The starting design was a 113-residue nanobody directed at the immunity protein CdiI from Gammaproteobacteria. All binding outcomes were predicted from computer models of the two proteins together, and neither structures nor affinities were measured.

Target sequence: MLAWNNLVEMLGCSKASNEFIYLPQKLNELPVFEEGVLGDRSYYSFFNSGVLFLLEDDLVNQISLYIQADEGFSAYTGELPLPVNSRESEIIQVLGTPSGSGGGKMDMLLGYVNRWIKYKTESHTLHIQFDQNDQLCRVTLMQ

Starting nanobody: QVQLQESGGGLVQAGGSLRLSCAASGNTDNIYVMGWYRQAPGKEREFVAAISYEDTTRYADSVKGRFTISRDNAKNTVYLQMNSLKPEDTAVYYCASTNNEYWGQGTQVTVSS

Folding the sequences together gives this model.
Amino acid sequence: MLAWNNLVEMLGCSKASNEFIYLPQKLNELPVFEEGVLGDRSYYSFFNSGVLFLLEDDLVNQISLYIQADEGFSAYTGELPLPVNSRESEIIQVLGTPSGSGGGKMDMLLGYVNRWIKYKTESHTLHIQFDQNDQLCRVTLMQ
Amino acid sequence: QVQLQESGGGLVQAGGSLRLSCAASGNTDNIYVMGWYRQAPGKEREFVAAISYEDTTRYADSVKGRFTISRDNAKNTVYLQMNSLKPEDTAVYYCASTNNEYWGQGTQVTVSS
């Protein structure tokens, strides 16, 4: 089981690093690997753990946590700095005003886009999504 | 408040490749979806490809397998890699952001036979 701070610290780590190489042991799960068409992106899906690692140029670029089961992922049950049943208003009370927000409506390019808020820090961005019932459904750490 | 600037267009022979870029500047914190449309002379503007901040993508059927969209969130930039180009791909390519609120000026792509 990975602690929240360990997930944050994995941003920017190489696929060859011990932190990344030991993920299957820590999660007790082998990921499913997929490579993007251009070869500059790769995806390591831990479907049972509810965690997706996106690498750019072999460095961890995004870590997505499926708070609700979706896209073949089981729900993530590991550590979060937020209650899993949080509404947007409750998160704003804890974390303050988001750096950006949007969604909760149809997008002409992608169809329905979940409501989202994000918090930018000096080291990373925390991106938080809510389903149509205002329930936390996805959390993504980004480089 | 948001400016979109395309680059990378040009003249290429059929079967060739081009890579378009679209850089966003200004108040970009609320941009989530970016994408590409194109418009050939005398035709309506048509959707080409889109990508979300989290790499969710969508493609028009006419470009699937030949075009790849990607983004670099740190640079607020979206790329369109266009391979196996056909004369039918000749158009002005426009970058657009969420709900078509912001548009670039367009970049010409010409594919000669």

Residues were numbered sequentially along each chain, not by an antibody scheme. The nanobody's CDR1 and CDR2 lay across the target's strands, with binder Tyr32 against target Val113, Trp116 and His127. Binder Val33, Tyr37, Phe47 and Ala50 surrounded Leu109 in a target loop, while CDR3 met the neighboring Asp107 and Met108. This design served as the initial lead.

The first design changed Asp29 to Phe in CDR1 and Asn99 to Asp in CDR3. Asp29 had formed a salt bridge with target Lys120 and a backbone hydrogen bond to Lys118; Asn99 had hydrogen-bonded to target Asp107 and Met108. Predicted affinity was lower. No reliable pose emerged, and neither change could be blamed individually.

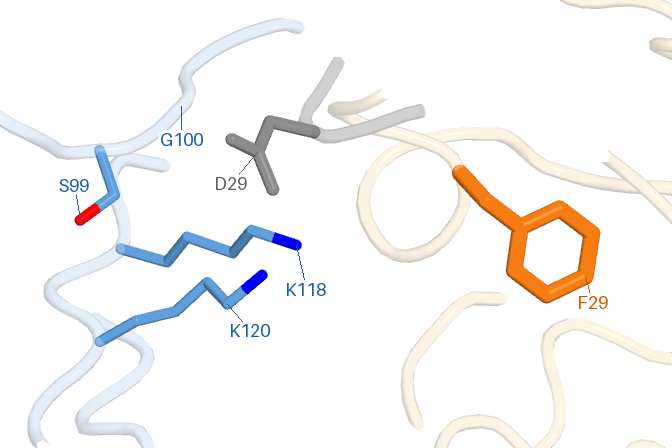
Asp29 to Phe, overlaid on the earlier pose near target Lys118 and Lys120, with the old side chain gray, the new one orange and target residues blue. Only one of the repeated predictions is pictured each time, with dashes for its possible hydrogen bonds; the discussion ignores those that don't recur across predictions.

Next came Asn30 to Ser in CDR1 with Arg58 to Val in CDR2. These residues had hydrogen-bonded to the target backbone at Ser101 and Leu109, respectively, and Arg58 also lay against Leu110. Computed binding went down. The pose was uncertain, and either shorter side chain might have fallen short of its partner.

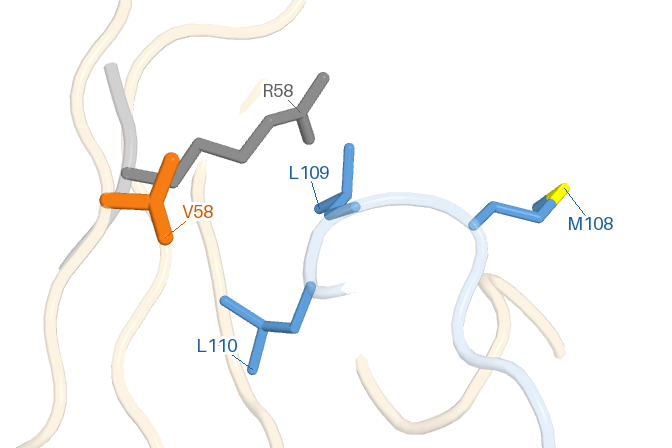
Arg58 to Val beside target Met108, Leu109 and Leu110.

Asn99, which rested on target Asp107 and bonded to the Met108 backbone, was then changed to Leu. This was computed to be unfavorable. The model could not place the binder securely; a hydrophobic side chain probably suited this polar loop edge poorly.

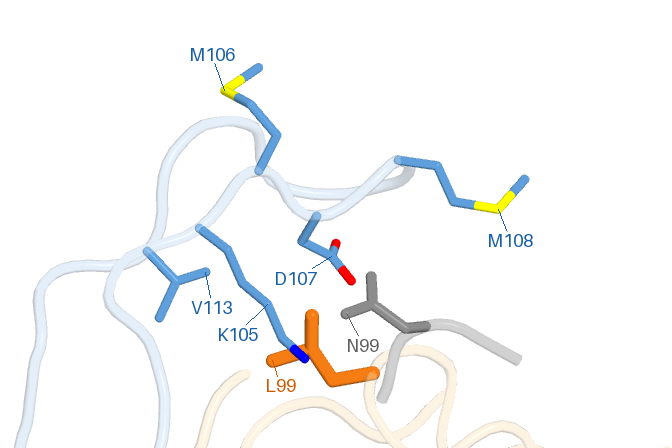
Asn99 to Leu near target Asp107 and Met108.

Changing Asp29 to Ile replaced the salt-bridge partner of target Lys120. Predicted affinity fell, with no dependable pose. The site between two target lysines plausibly preferred a carboxylate to a hydrocarbon.

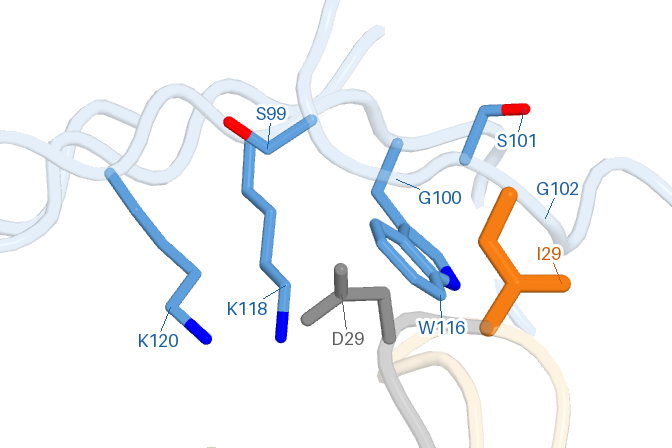
Asp29 to Ile, overlaid on the earlier pose near target Lys118 and Lys120.

In CDR2, Glu54 was changed to Tyr. The glutamate had hydrogen-bonded to target His127, Gln129 and Thr140 and packed against Met142. The change was computed to be unfavorable. The binder's placement was unresolved, perhaps because the ring was too bulky for this strand surface.

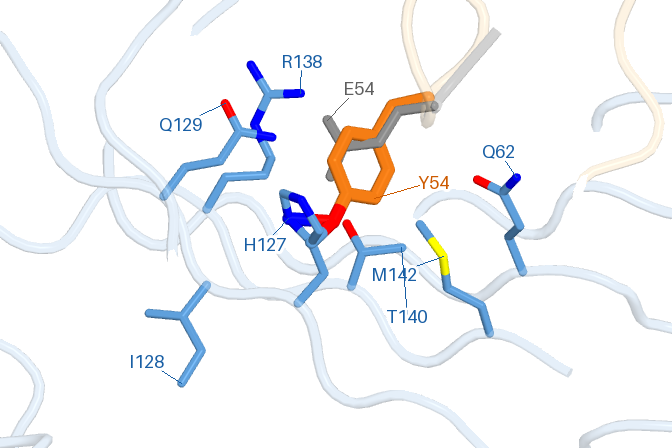
Glu54 to Tyr among target His127, Gln129, Thr140 and Met142.

Another design changed Glu54 to Lys, reversing the charge facing the same target residues. Computed binding decreased and no clear pose formed. A long cationic side chain may have fitted badly there, with target Arg138 nearby.

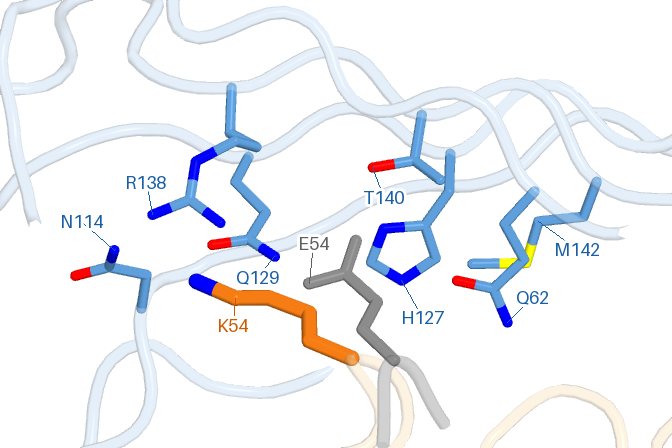
Glu54 to Lys, overlaid on the earlier pose near target His127, Gln129 and Arg138.

Asn30, the hydrogen-bond partner of the target's Ser101 backbone, was changed to Val. Predicted affinity was lower, and the pose was doubtful. Valine's side chain cannot hydrogen-bond, which offered a likely explanation.

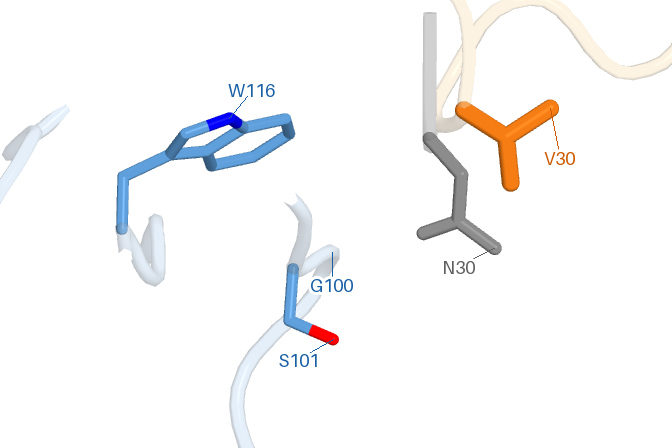
Asn30 to Val near target Gly100, Ser101 and Trp116.

Arg58 to Lys altered the residue that bonded to the target's Leu109 backbone and touched Leu110. Computed binding was essentially unchanged, and the current lead was kept. Lysine retained the Leu110 contact but not the hydrogen bond, and binder Asn99 lost its bond to target Asp107. A long side chain lying on Leu110 seemed sufficient.

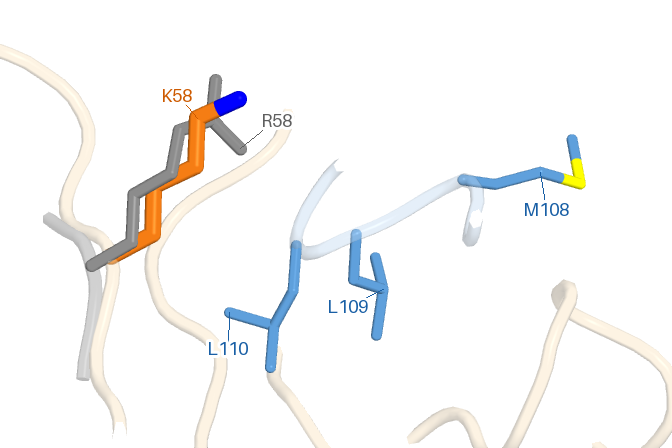
Arg58 to Lys beside target Leu109 and Leu110.

Two CDR2 changes followed together, Glu54 to Arg and Thr57 to Ile. Glu54 had bonded to target His127, Gln129 and Thr140, whereas Thr57 only grazed Leu110. The pair was computed to be unfavorable and gave no trustworthy pose. Arginine may have shared lysine's difficulty, though its effect was not isolated.

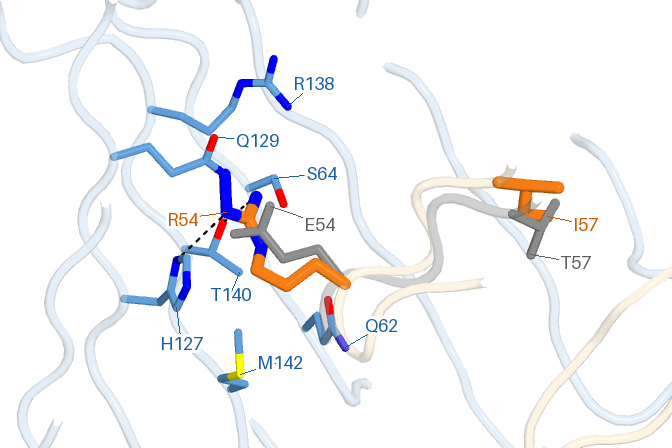
Glu54 to Arg and Thr57 to Ile, with target His127, Gln129, Arg138 and Thr140 drawn.

Glu54 was then changed to Thr, shortening the side chain that reached those same polar target residues. Predicted affinity was much higher, and this design became the current lead. Threonine lost the hydrogen bonds but packed against target His127, Thr140 and Met142, while binder Tyr53 gained contact with target Lys118. A compact residue apparently fitted these strands better than a long one of either charge.

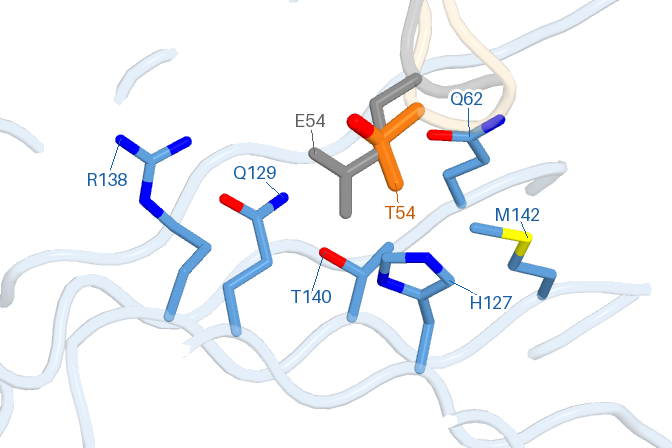
Glu54 to Thr facing target His127, Thr140 and Met142.

On that background, Thr54 to Ser removed a methyl group from the residue nestled against target His127, Thr140 and Met142. Computed binding dropped sharply, leaving no convincing pose. Smallness alone was evidently insufficient, and threonine's branch probably supplied needed packing.

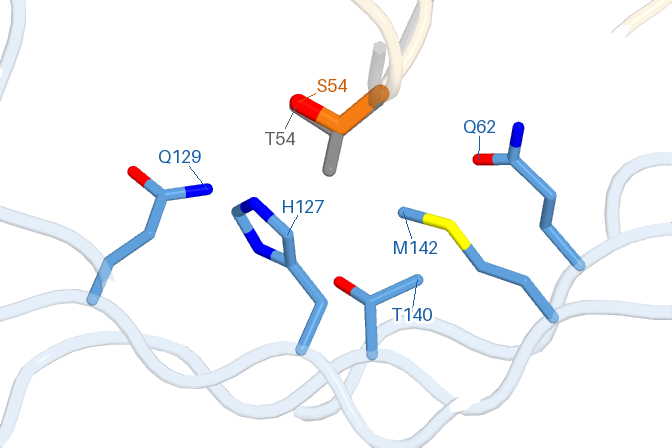
Thr54 to Ser facing target His127, Thr140 and Met142.

The next design combined Ser52 to Val in CDR2 with Ser97 to Asp in CDR3. The serines had only brushed target Leu110 and Leu109, respectively. Predicted affinity was much lower. The pose could not be established; crowding or a charge beside the leucines could each have contributed.

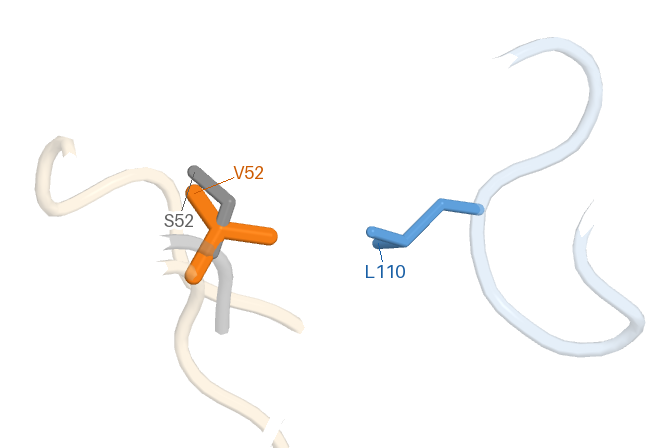
Ser52 to Val near target Leu110.

Met34, a CDR1 residue in marginal contact with target Leu109, was changed to Leu. Computed binding stayed about level, so the change was not carried forward. Leucine was similarly peripheral, consistent with a minor interface role, although binder Asn99 no longer packed on target Asp107.

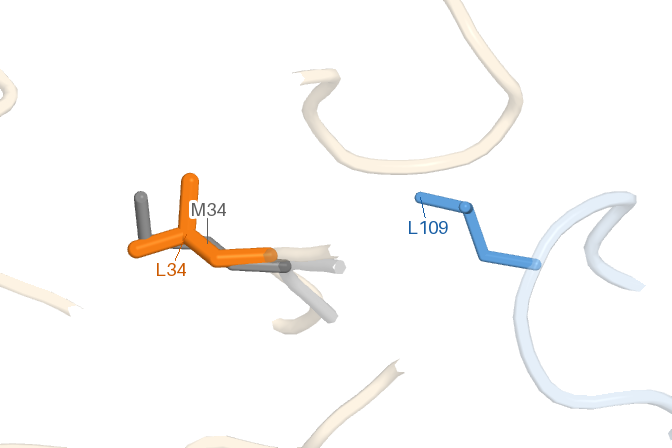
Met34 to Leu near target Leu109.

Ala50 to Lys lengthened a CDR2 residue that sat directly against target Leu109. This was computed to be strongly unfavorable, with no credible pose. A long, charged side chain probably intruded on the hydrophobic cradle holding that leucine.

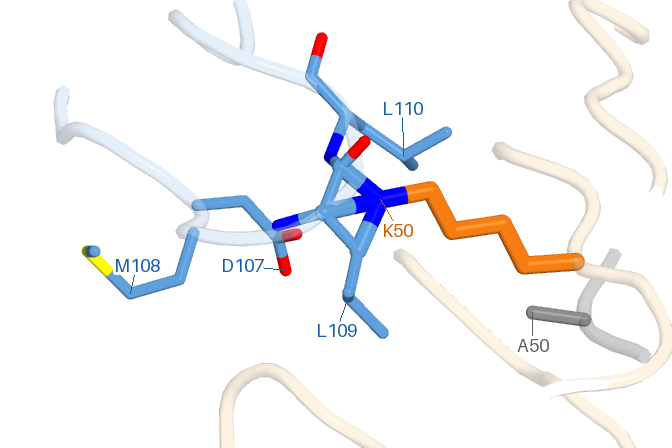
Ala50 to Lys beside target Leu109 and Leu110.

Asn99 to Asp was then tried alone on the current lead, where asparagine contacted target Asp107 and the Met108 backbone. Computed binding went up, and the change was carried forward. Aspartate kept the backbone hydrogen bond to Asp107 but lost the other contacts and brought like charges together, so the contacts did not explain the gain. Its earlier appearance, alongside Phe29 and before Thr54, had concealed this potential.

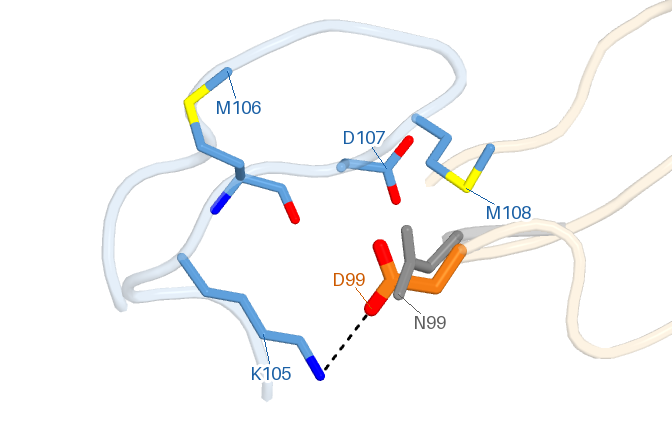
Asn99 to Asp near target Lys105, Asp107 and Met108.

Tyr53 to Trp and Thr57 to Glu were introduced together in CDR2. Tyr53 had packed against target Lys118, His127 and Met142 and made a backbone hydrogen bond to Gln62; Thr57 had skimmed Leu110. Predicted affinity was far higher, making this the current lead. Trp53 retained only the backbone bond, and Glu57 remained peripheral. Elsewhere, binder Ala50 gained contact with target Leu110 and binder Arg71 with target Arg41, despite their shared charge, while binder Asp72 no longer lay close to target Glu56. A shift in seating may have helped, but neither change could be credited separately.

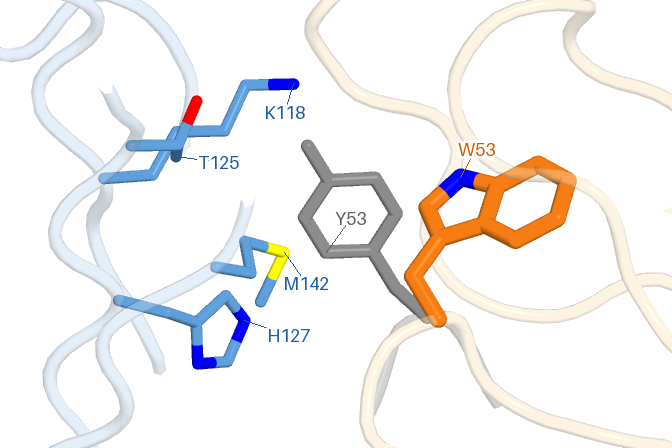
Tyr53 to Trp near target Lys118, His127 and Met142.

Asp55 in CDR2, which now hydrogen-bonded to target Tyr43 and packed on target Leu54, was changed to Lys. Computed binding fell steeply. Lysine kept the Leu54 contact and gained a salt bridge to target Glu56 and a hydrogen bond to Asn61. However, the Tyr43 bond disappeared, as did the Leu110 contacts of binder Ala50 and Thr56, suggesting that the new bonds came at the expense of the overall fit.

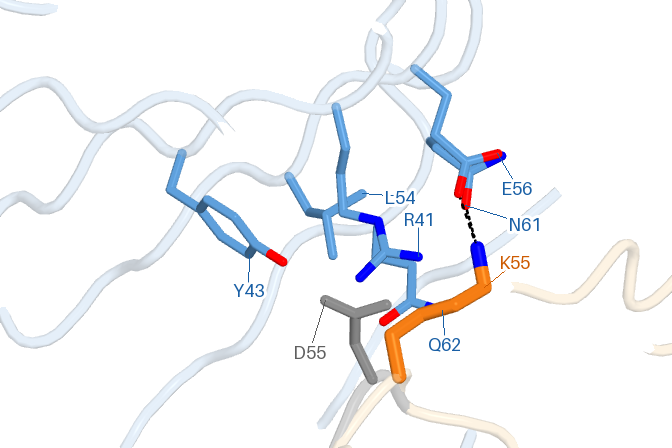
Asp55 to Lys among target Arg41, Tyr43, Leu54, Glu56 and Asn61.

Asp55 to Phe placed an aromatic ring at the same site by target Tyr43 and Leu54. Predicted affinity was much lower. Phenylalanine packed against target Arg41 and Leu54, but the Tyr43 bond and binder Ala50's contact with target Leu110 were again lost. The site appeared to prefer a short hydrogen-bond acceptor.

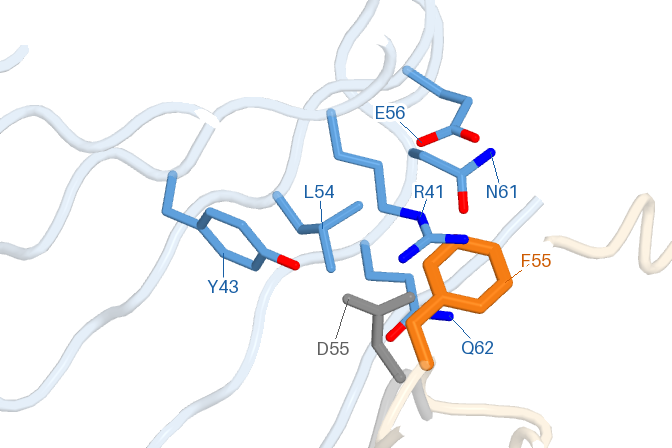
Asp55 to Phe among target Arg41, Tyr43 and Leu54.

The best design overall carried Tyr53 to Trp, Glu54 to Thr, Thr57 to Glu and Asn99 to Asp. Its predicted affinity was far higher than that of the starting nanobody, and its interface was modeled with confidence.

Final nanobody: QVQLQESGGGLVQAGGSLRLSCAASGNTDNIYVMGWYRQAPGKEREFVAAISWTDTERYADSVKGRFTISRDNAKNTVYLQMNSLKPEDTAVYYCASTDNEYWGQGTQVTVSS

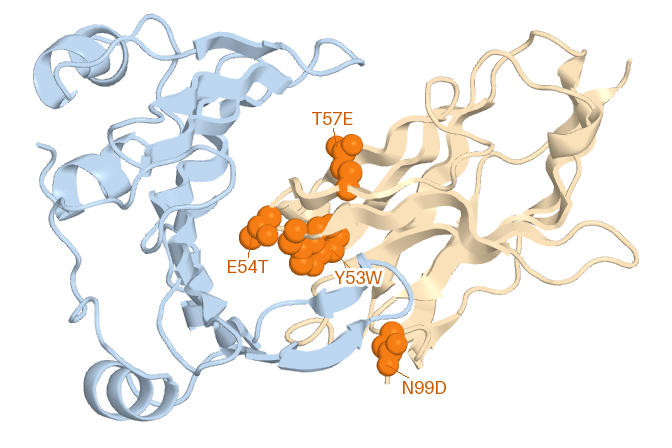
The final complex, with the target pale blue, the binder pale orange and the side chains that differ from the start as orange spheres.

Taken together, the predictions favored a binder that enclosed target Leu109 and Leu110 with Val33, Tyr37, Phe47 and a small Ala50, backed by a long Arg or Lys at position 58. On the target's strands, where binder Tyr32 also rested, they favored compact, branched Thr54 against His127 and Thr140. The preferred polar residues were Asp29 by target Lys120, Asn30 by the Ser101 backbone, Asp55 by Tyr43 and Asp99 at the loop edge. Trp53 and Glu57 were supported only as a pair. The predictions argued against hydrophobic replacements at binder positions 29, 30, 55 and 99, lysine at 50 or 55, and long, bulky or very small side chains at 54.